# A helical minibinder against a Priestia DUF2247 protein

The binder covers a surface of the Priestia DUF2247 family protein where loops rich in tyrosine and proline run beside helices bearing acidic side chains. It is a 71-residue minibinder that lays two helices across this patch.

Target sequence: MDLAENYINQSLRRLKQSNLSCDWKTMYVGYKLHIIKEAEVTQYAVEFLATHPKCENASIIELTWGDRDMDYERVLKDIVQELYGGEPIESSSVWEYEKRKWRFSILCDLDAEHKHSPQTLLHRIAEVYADFSYPEEMERFIYYMPPKENTELLDSEEENIVRLIRFFHQFLQKEQRDLDHI

Starting binder sequence: MTPEEREAALEALRRAWEERYAVIFEEDRRKVRAAAKELERGGPAGRERVERRLRAIDAKEEKAVERVRAA

Predicted starting complex, target first:
Amino acid sequence: MDLAENYINQSLRRLKQSNLSCDWKTMYVGYKLHIIKEAEVTQYAVEFLATHPKCENASIIELTWGDRDMDYERVLKDIVQELYGGEPIESSSVWEYEKRKWRFSILCDLDAEHKHSPQTLLHRIAEVYADFSYPEEMERFIYYMPPKENTELLDSEEENIVRLIRFFHQFLQKEQRDLDHI
Amino acid sequence: MTPEEREAALEALRRAWEERYAVIFEEDRRKVRAAAKELERGGPAGRERVERRLRAIDAKEEKAVERVRAA
């Protein structure tokens, strides 16, 4: 799934702008989820070596070459195996945690982008919900999901939008507290 | 509003929401099927990813319908 196709080569920037911690596990998971592309992986490798001048890891150095025929998935897997003893396995707690970081950065960017268009924001949030496989913790603010309380069924369209945006902002505040920051 | 009128309004909203779900989740399925060729190039792992996405859509739709009917 390629959540970043409309924002080519900007996903790593969004993650950094959210002040979330980023390491090679983050890069591996983002690449496997198709959120970041080869150019962003190469960019991260260049930045990594600039801040770790004694690093001699051959795989990290290889990434800096930016060879378009390179198997980026294999090289990233080798890096995480060498540095951490194994790659994050799909659905593991590490995998899910790194996935939450990417999701948070995307949602924050949408919030800023659509602050004056709540209906558009809610539709874009629902797209993220589907792309991340309908995480239960987002359900409360998805515009097409039934309200949890029967009394909310009678809200006007405007009241419903305000309520959903409030829940969304509460969700972002919780994620901000729960996720690792620099 | 009388209790009868309120219940009739709630029932109308439940029906409208069920109709909306059918549209939304069918569009989600369409997107997964449109991407299936690219995802399946990963062989058996890619095919399993497609099937898992379709099952997740079905499960989410079922849960949404159950919630509306229970309300």

All structures and effects on binding described here are computed predictions, with none measured. Each variant is compared with its parent, the best design so far, and its mutations are carried forward only where stated.

## Around the target's Tyr134

What happens when binder Ala56, which only grazes target Tyr134, becomes Asp? Predicted affinity increases, and this variant becomes the parent. Asp56 hydrogen bonds to target Ser133, something a methyl group cannot do, which probably explains the gain. Binder Arg49 also settles against target His34.

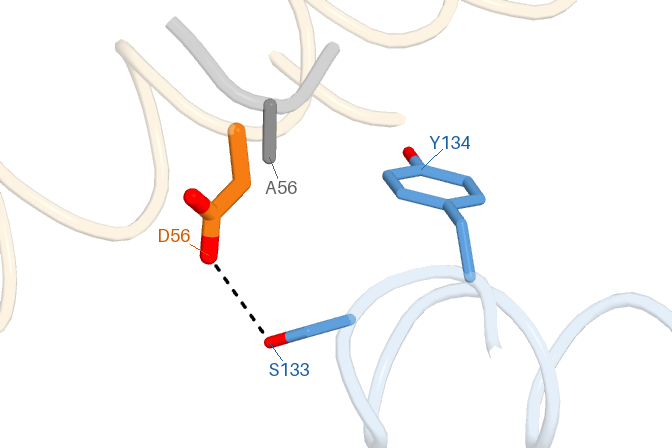
Ala56 to Asp, with the old side chain gray, the new one orange, and target Ser133 and Tyr134 blue. These views use one predicted model apiece and draw its polar contacts as dashes; the discussion ignores those that don't recur across predictions.

Binder Asp28 hydrogen bonds to target Tyr134, so how does Asp28 to Gln fare? It is predicted to be severely damaging, and no reliable binding arrangement emerges. The longer, neutral amide may be unable to reproduce the short carboxylate's bond.

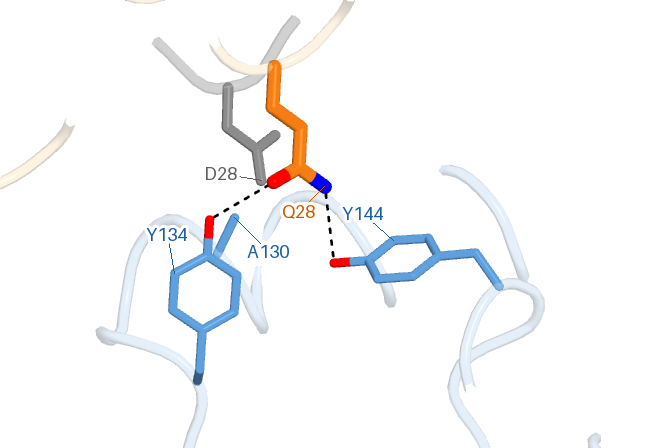
Asp28 to Gln, with target Ala130, Tyr134 and Tyr144.

What follows from Asp56 to Pro, at the binder position now bonded to target Ser133? Predicted affinity decreases sharply, leaving the binder's placement uncertain. Proline cannot make that side-chain bond and probably distorts the second helix too.

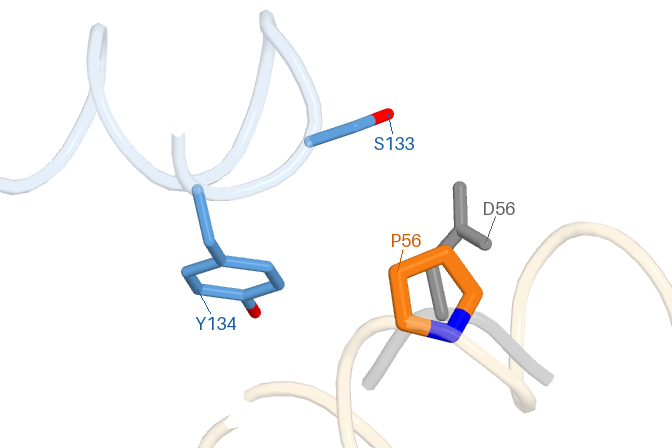
Asp56 to Pro, with target Ser133 and Tyr134.

Binder Ile57 rests against target Tyr134. What does Ile57 to Asn do? The mutation is predicted to weaken binding greatly. There is no trustworthy complex to inspect, but a small polar amide is presumably poor cover for an aromatic ring.

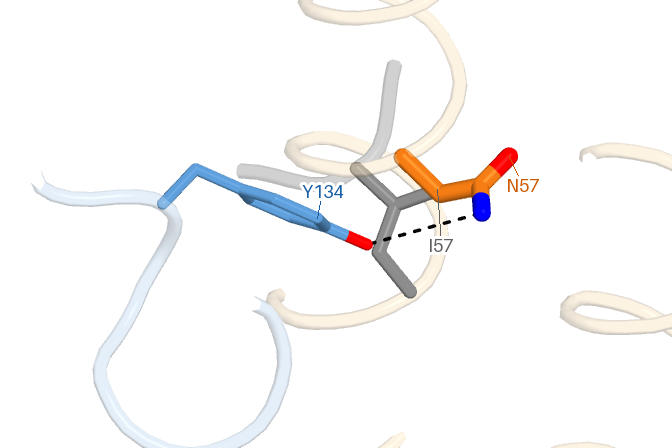
Ile57 to Asn, with target Tyr134.

## Along both binder helices

Suppose the binder takes Ile57 to Leu, beside target Tyr134, together with Arg67 to Ala, where arginine forms a salt bridge with target Glu139. What results? The pair is predicted to be highly damaging, with no dependable fit. Altered branching, the missing charge or both could be responsible.

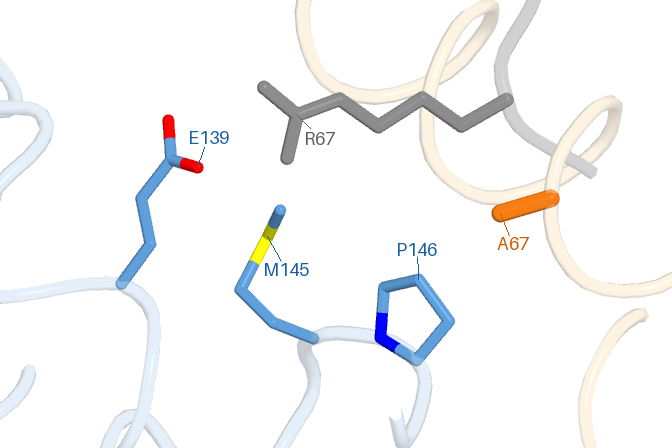
Arg67 to Ala, with target Glu139, Met145 and Pro146.

How does the binder respond to Leu39 to Val plus Arg52 to Tyr? Leu39 has no lasting target contact, while Arg52 pairs with target Glu90. Predicted affinity decreases, and the bound position becomes doubtful. Losing the salt bridge may matter, as may valine's lower preference for helices, but the effects cannot be separated.

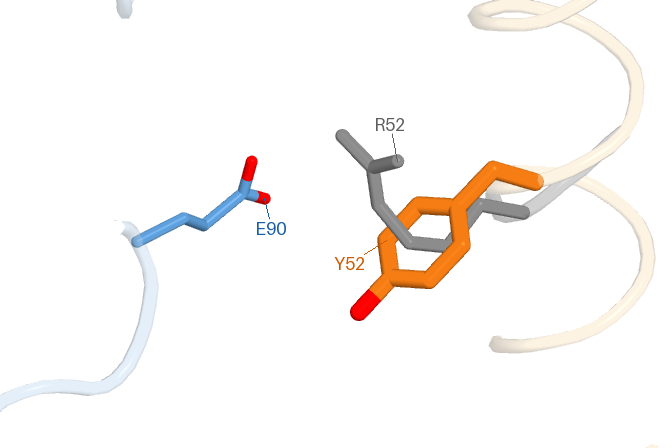
Arg52 to Tyr, with target Glu90.

What about Asp28 to His with Ala35 to Leu? Binder Asp28 bonds to target Tyr134, and Ala35 has no regular partner on the target. This variant is predicted to weaken binding substantially and finds no clear placement. Replacing the aspartate is a plausible cause, given the glutamine result, though Leu35 may contribute.

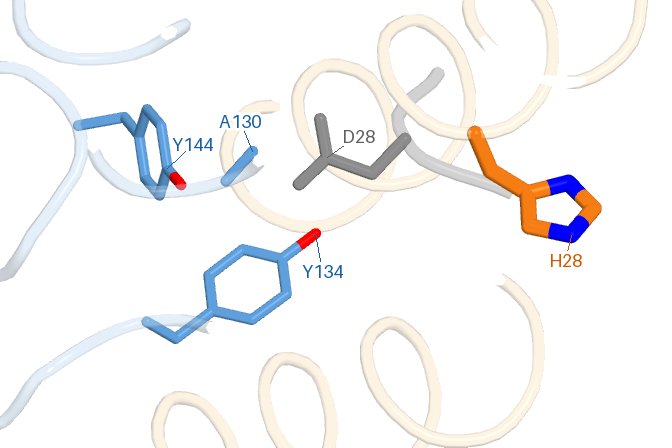
Asp28 to His, with target Ala130, Tyr134 and Tyr144.

How does Ile57 to Lys affect the binder where it meets target Tyr134? Predicted affinity decreases steeply, and no convincing complex forms. A flexible, charged chain probably substitutes poorly for compact hydrophobic packing.

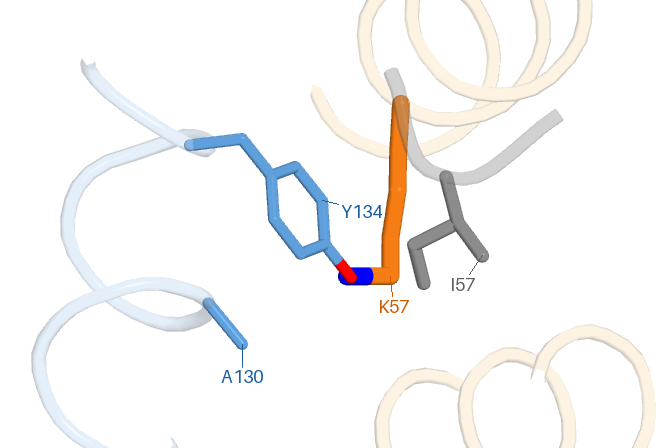
Ile57 to Lys, overlaid on the parent's pose, with target Ala130 and Tyr134.

Binder Glu38 makes no consistent contact with the target. What is the effect of Glu38 to Ile? It is predicted to be very damaging, leaving the binding mode unresolved. The interface contacts do not explain this result.

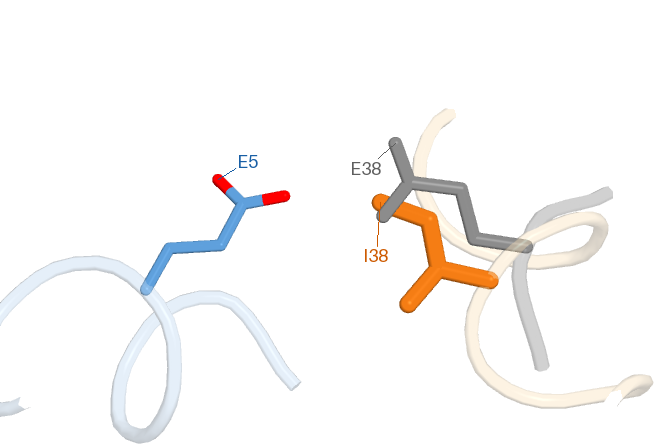
Glu38 to Ile, overlaid on the parent's pose, with target Glu5.

## The target's Tyr144 loop and the periphery

Binder Tyr21 lies against target Tyr144 and Pro146. What comes of Tyr21 to Leu? The mutation is predicted to strengthen binding greatly and joins the parent. Leu21 keeps the contact with target Tyr144. Binder Trp17 gains a hydrogen bond to the backbone of target Tyr144 and contact with target Leu153, while binder Arg67 bonds to the backbone of target Pro146. Binder Arg20 and Arg49 lose their packing against target Tyr144 and His34, respectively. The smaller leucine may let its neighbours fit the loop more closely.

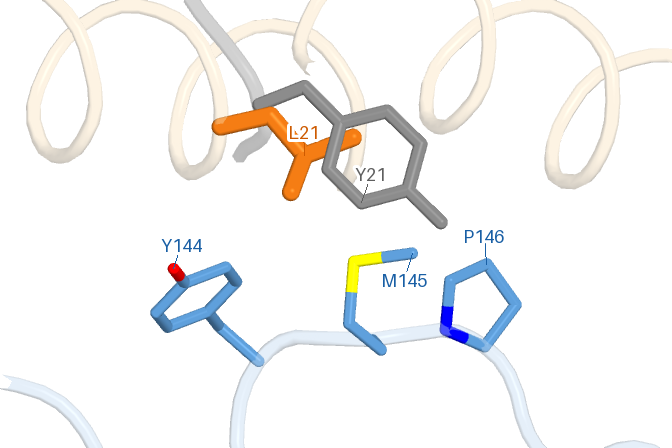
Tyr21 to Leu, with target Tyr144, Met145 and Pro146.

With binder Arg49 now just brushing target His34, what does Arg49 to Thr do? It is predicted to be tolerated, with no clear gain, so the parent stays. Thr49 has no persistent target contact, suggesting that this edge contributes little.

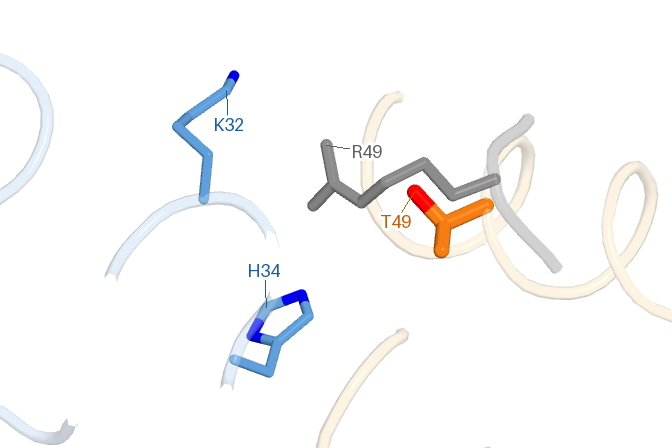
Arg49 to Thr, with target Lys32 and His34.

What happens with Arg41 to Glu, a charge reversal at a binder position lacking a stable target contact? Predicted affinity is essentially unchanged, and the parent is retained. Glu41 finds no partner either, which likely explains the indifference.

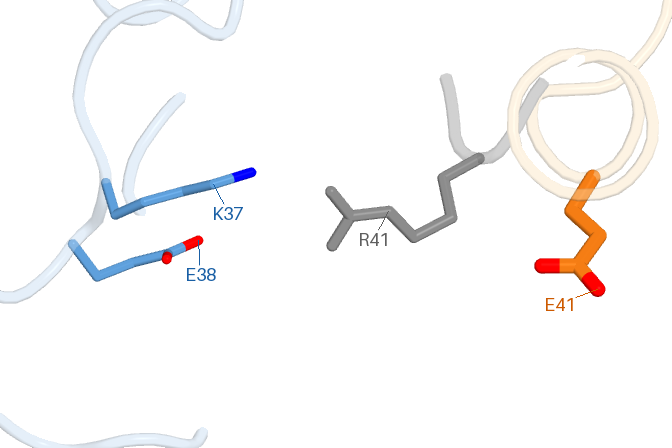
Arg41 to Glu, with target Lys37 and Glu38.

## The tyrosine patch and the binder's C-terminus

How does Ile57 to Met fare at the binder's contact with target Tyr134? It is predicted to be strongly damaging. Met57 still touches the ring, but binder Asp28 loses its bond to that tyrosine, binder Lys31 its salt bridge to target Glu127, and binder Lys60 its packing against target Tyr129. Isoleucine's shape, beyond its hydrophobicity, seems to keep the surrounding contacts aligned.

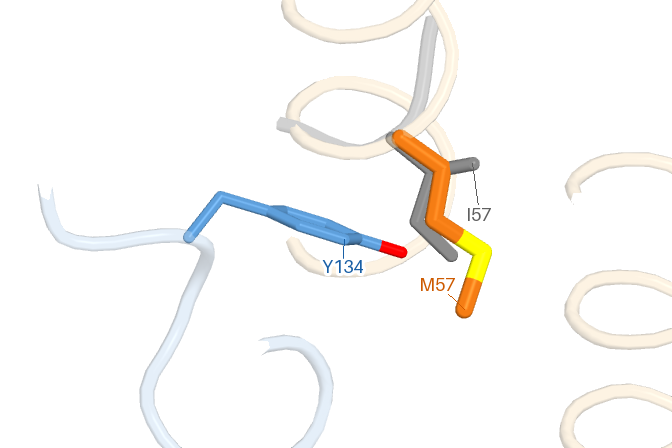
Ile57 to Met, with target Tyr134.

What if Asp28 to Lys accompanies Ala71 to Leu? Binder Asp28 bonds to target Tyr134, whereas the terminal Ala71 has no firm contact in this parent. Predicted affinity decreases. Lys28 lies against target Tyr134 and Tyr144, hydrogen bonding to the latter. Leu71 meets target Pro147, Glu149 and Leu153, and its backbone bonds to target Asn150. Despite further new contacts, binder Trp17 loses its bond to target Tyr144, and binder Leu21 and Phe25 lose packing against target Tyr144 and Tyr134, respectively. These central losses may outweigh the additions.

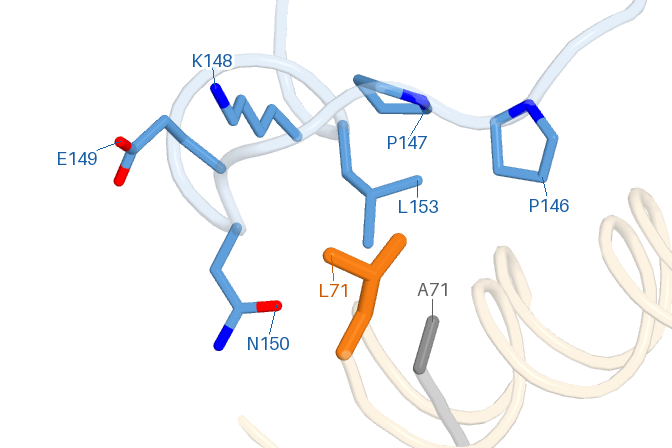
Ala71 to Leu, with target Pro146 through Asn150 and Leu153.

And if Ala71 to Leu, at that same free end, comes with Lys63 to Glu, where the binder's lysine skims target Glu136? The combination is predicted to be advantageous, and both mutations enter the parent. Leu71 rests on target Leu153, while Glu63 sits near the like charge of target Glu139. Binder Lys60 loses contact with target Tyr129 and Met145. The leucine pairing might outweigh these apparent costs, but neither mutation is tested alone.

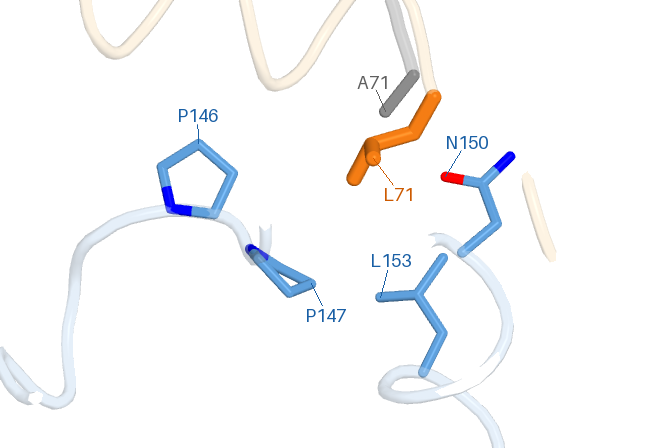
Ala71 to Leu, with target Pro146, Pro147, Asn150 and Leu153.

## The target's acidic side chains

Binder Lys60 leans on target Tyr134 and forms a salt bridge with target Glu139. What does Lys60 to Leu bring? It is predicted to weaken binding drastically, with no credible bound arrangement. Leucine offers hydrocarbon surface but lacks the reach and charge that this site probably needs.

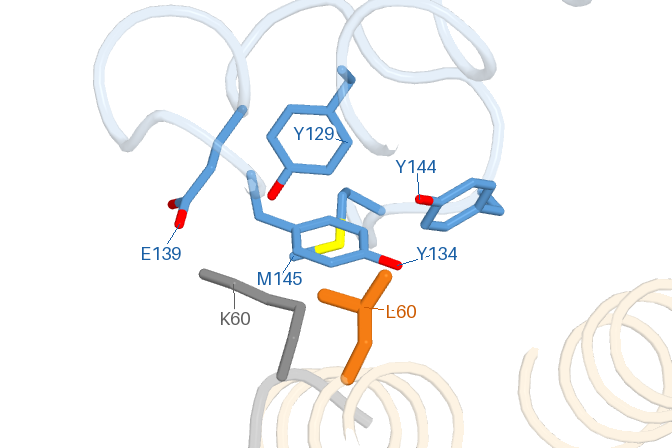
Lys60 to Leu, with target Tyr129, Tyr134, Glu139, Tyr144 and Met145.

What results when Lys60 to Leu, facing those same partners, is joined by Leu21 to Tyr, restoring the binder's original residue beside target Tyr144? Predicted affinity decreases greatly, and the binder cannot be placed reliably. The lysine mutation alone could account for this, although the earlier comparison also disfavors Tyr21.

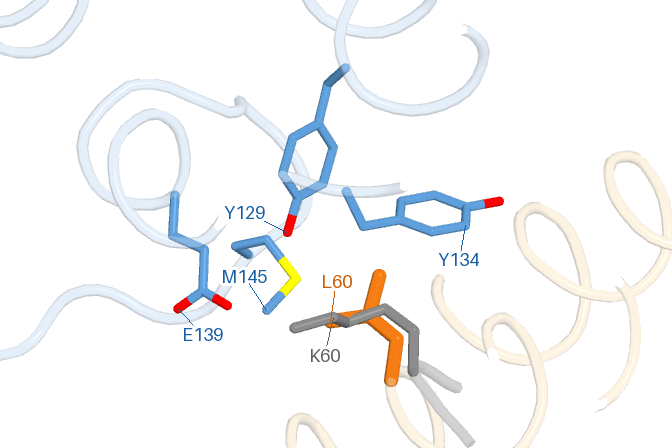
Lys60 to Leu, with target Tyr129, Tyr134, Glu139 and Met145.

Binder Lys31 forms a salt bridge with target Asp131 in this parent. How does Lys31 to Glu compare? It is predicted to be severely damaging. The bridge disappears, and Glu31 touches target Met1 instead. Repulsion from target Asp131 and Glu127 is a likely reason.

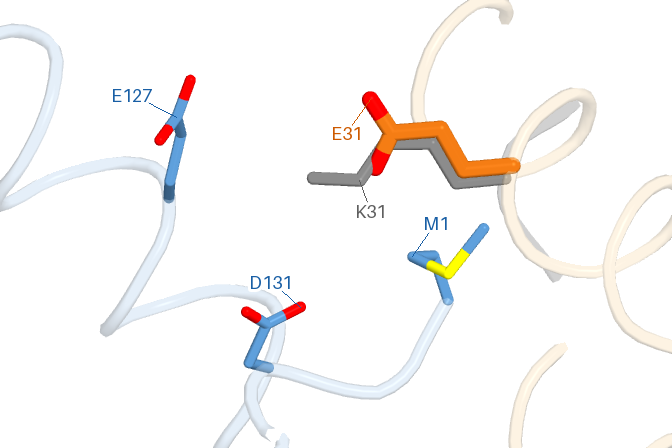
Lys31 to Glu, with target Met1, Glu127 and Asp131.

## The whole interface

The best design combines Tyr21 to Leu, Ala56 to Asp, Lys63 to Glu and Ala71 to Leu. Its interface is modelled with confidence, and it is predicted to bind far more strongly than the start.

Final binder sequence: MTPEEREAALEALRRAWEERLAVIFEEDRRKVRAAAKELERGGPAGRERVERRLRDIDAKEEEAVERVRAL

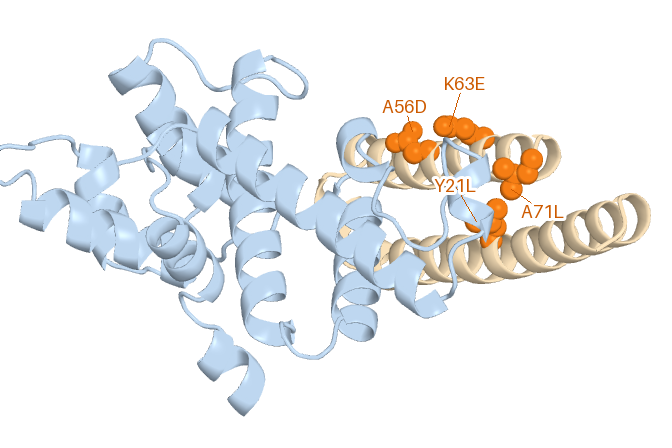
The final complex, with the target pale blue, the binder pale orange, and side chains that differ from the start as orange spheres.

The predictions favor hydrophobic cover for the target's loop from Tyr143 to Pro147, supplied by binder Trp17, Leu21, Ile24, Phe25, Ala64 and Val68. Of these, only position 21 is varied, and leucine is much preferred to tyrosine. Around target Tyr134, they favor the binder's branched Ile57 for packing and its short Asp28 for hydrogen bonding, with aspartate also preferred at position 56.

Positive side chains suit the neighbouring acids: binder Lys31 faces target Asp131, while binder Lys60 and Arg67 face target Glu139. Binder Glu63 and Leu71 are supported only as a pair, and positions 41 and 49 tolerate the mutations tried.

The predictions argue against replacing binder Ile57, even with another hydrophobic residue, placing proline at 56 or isoleucine at 38, and giving up Asp28, Lys31 or Lys60.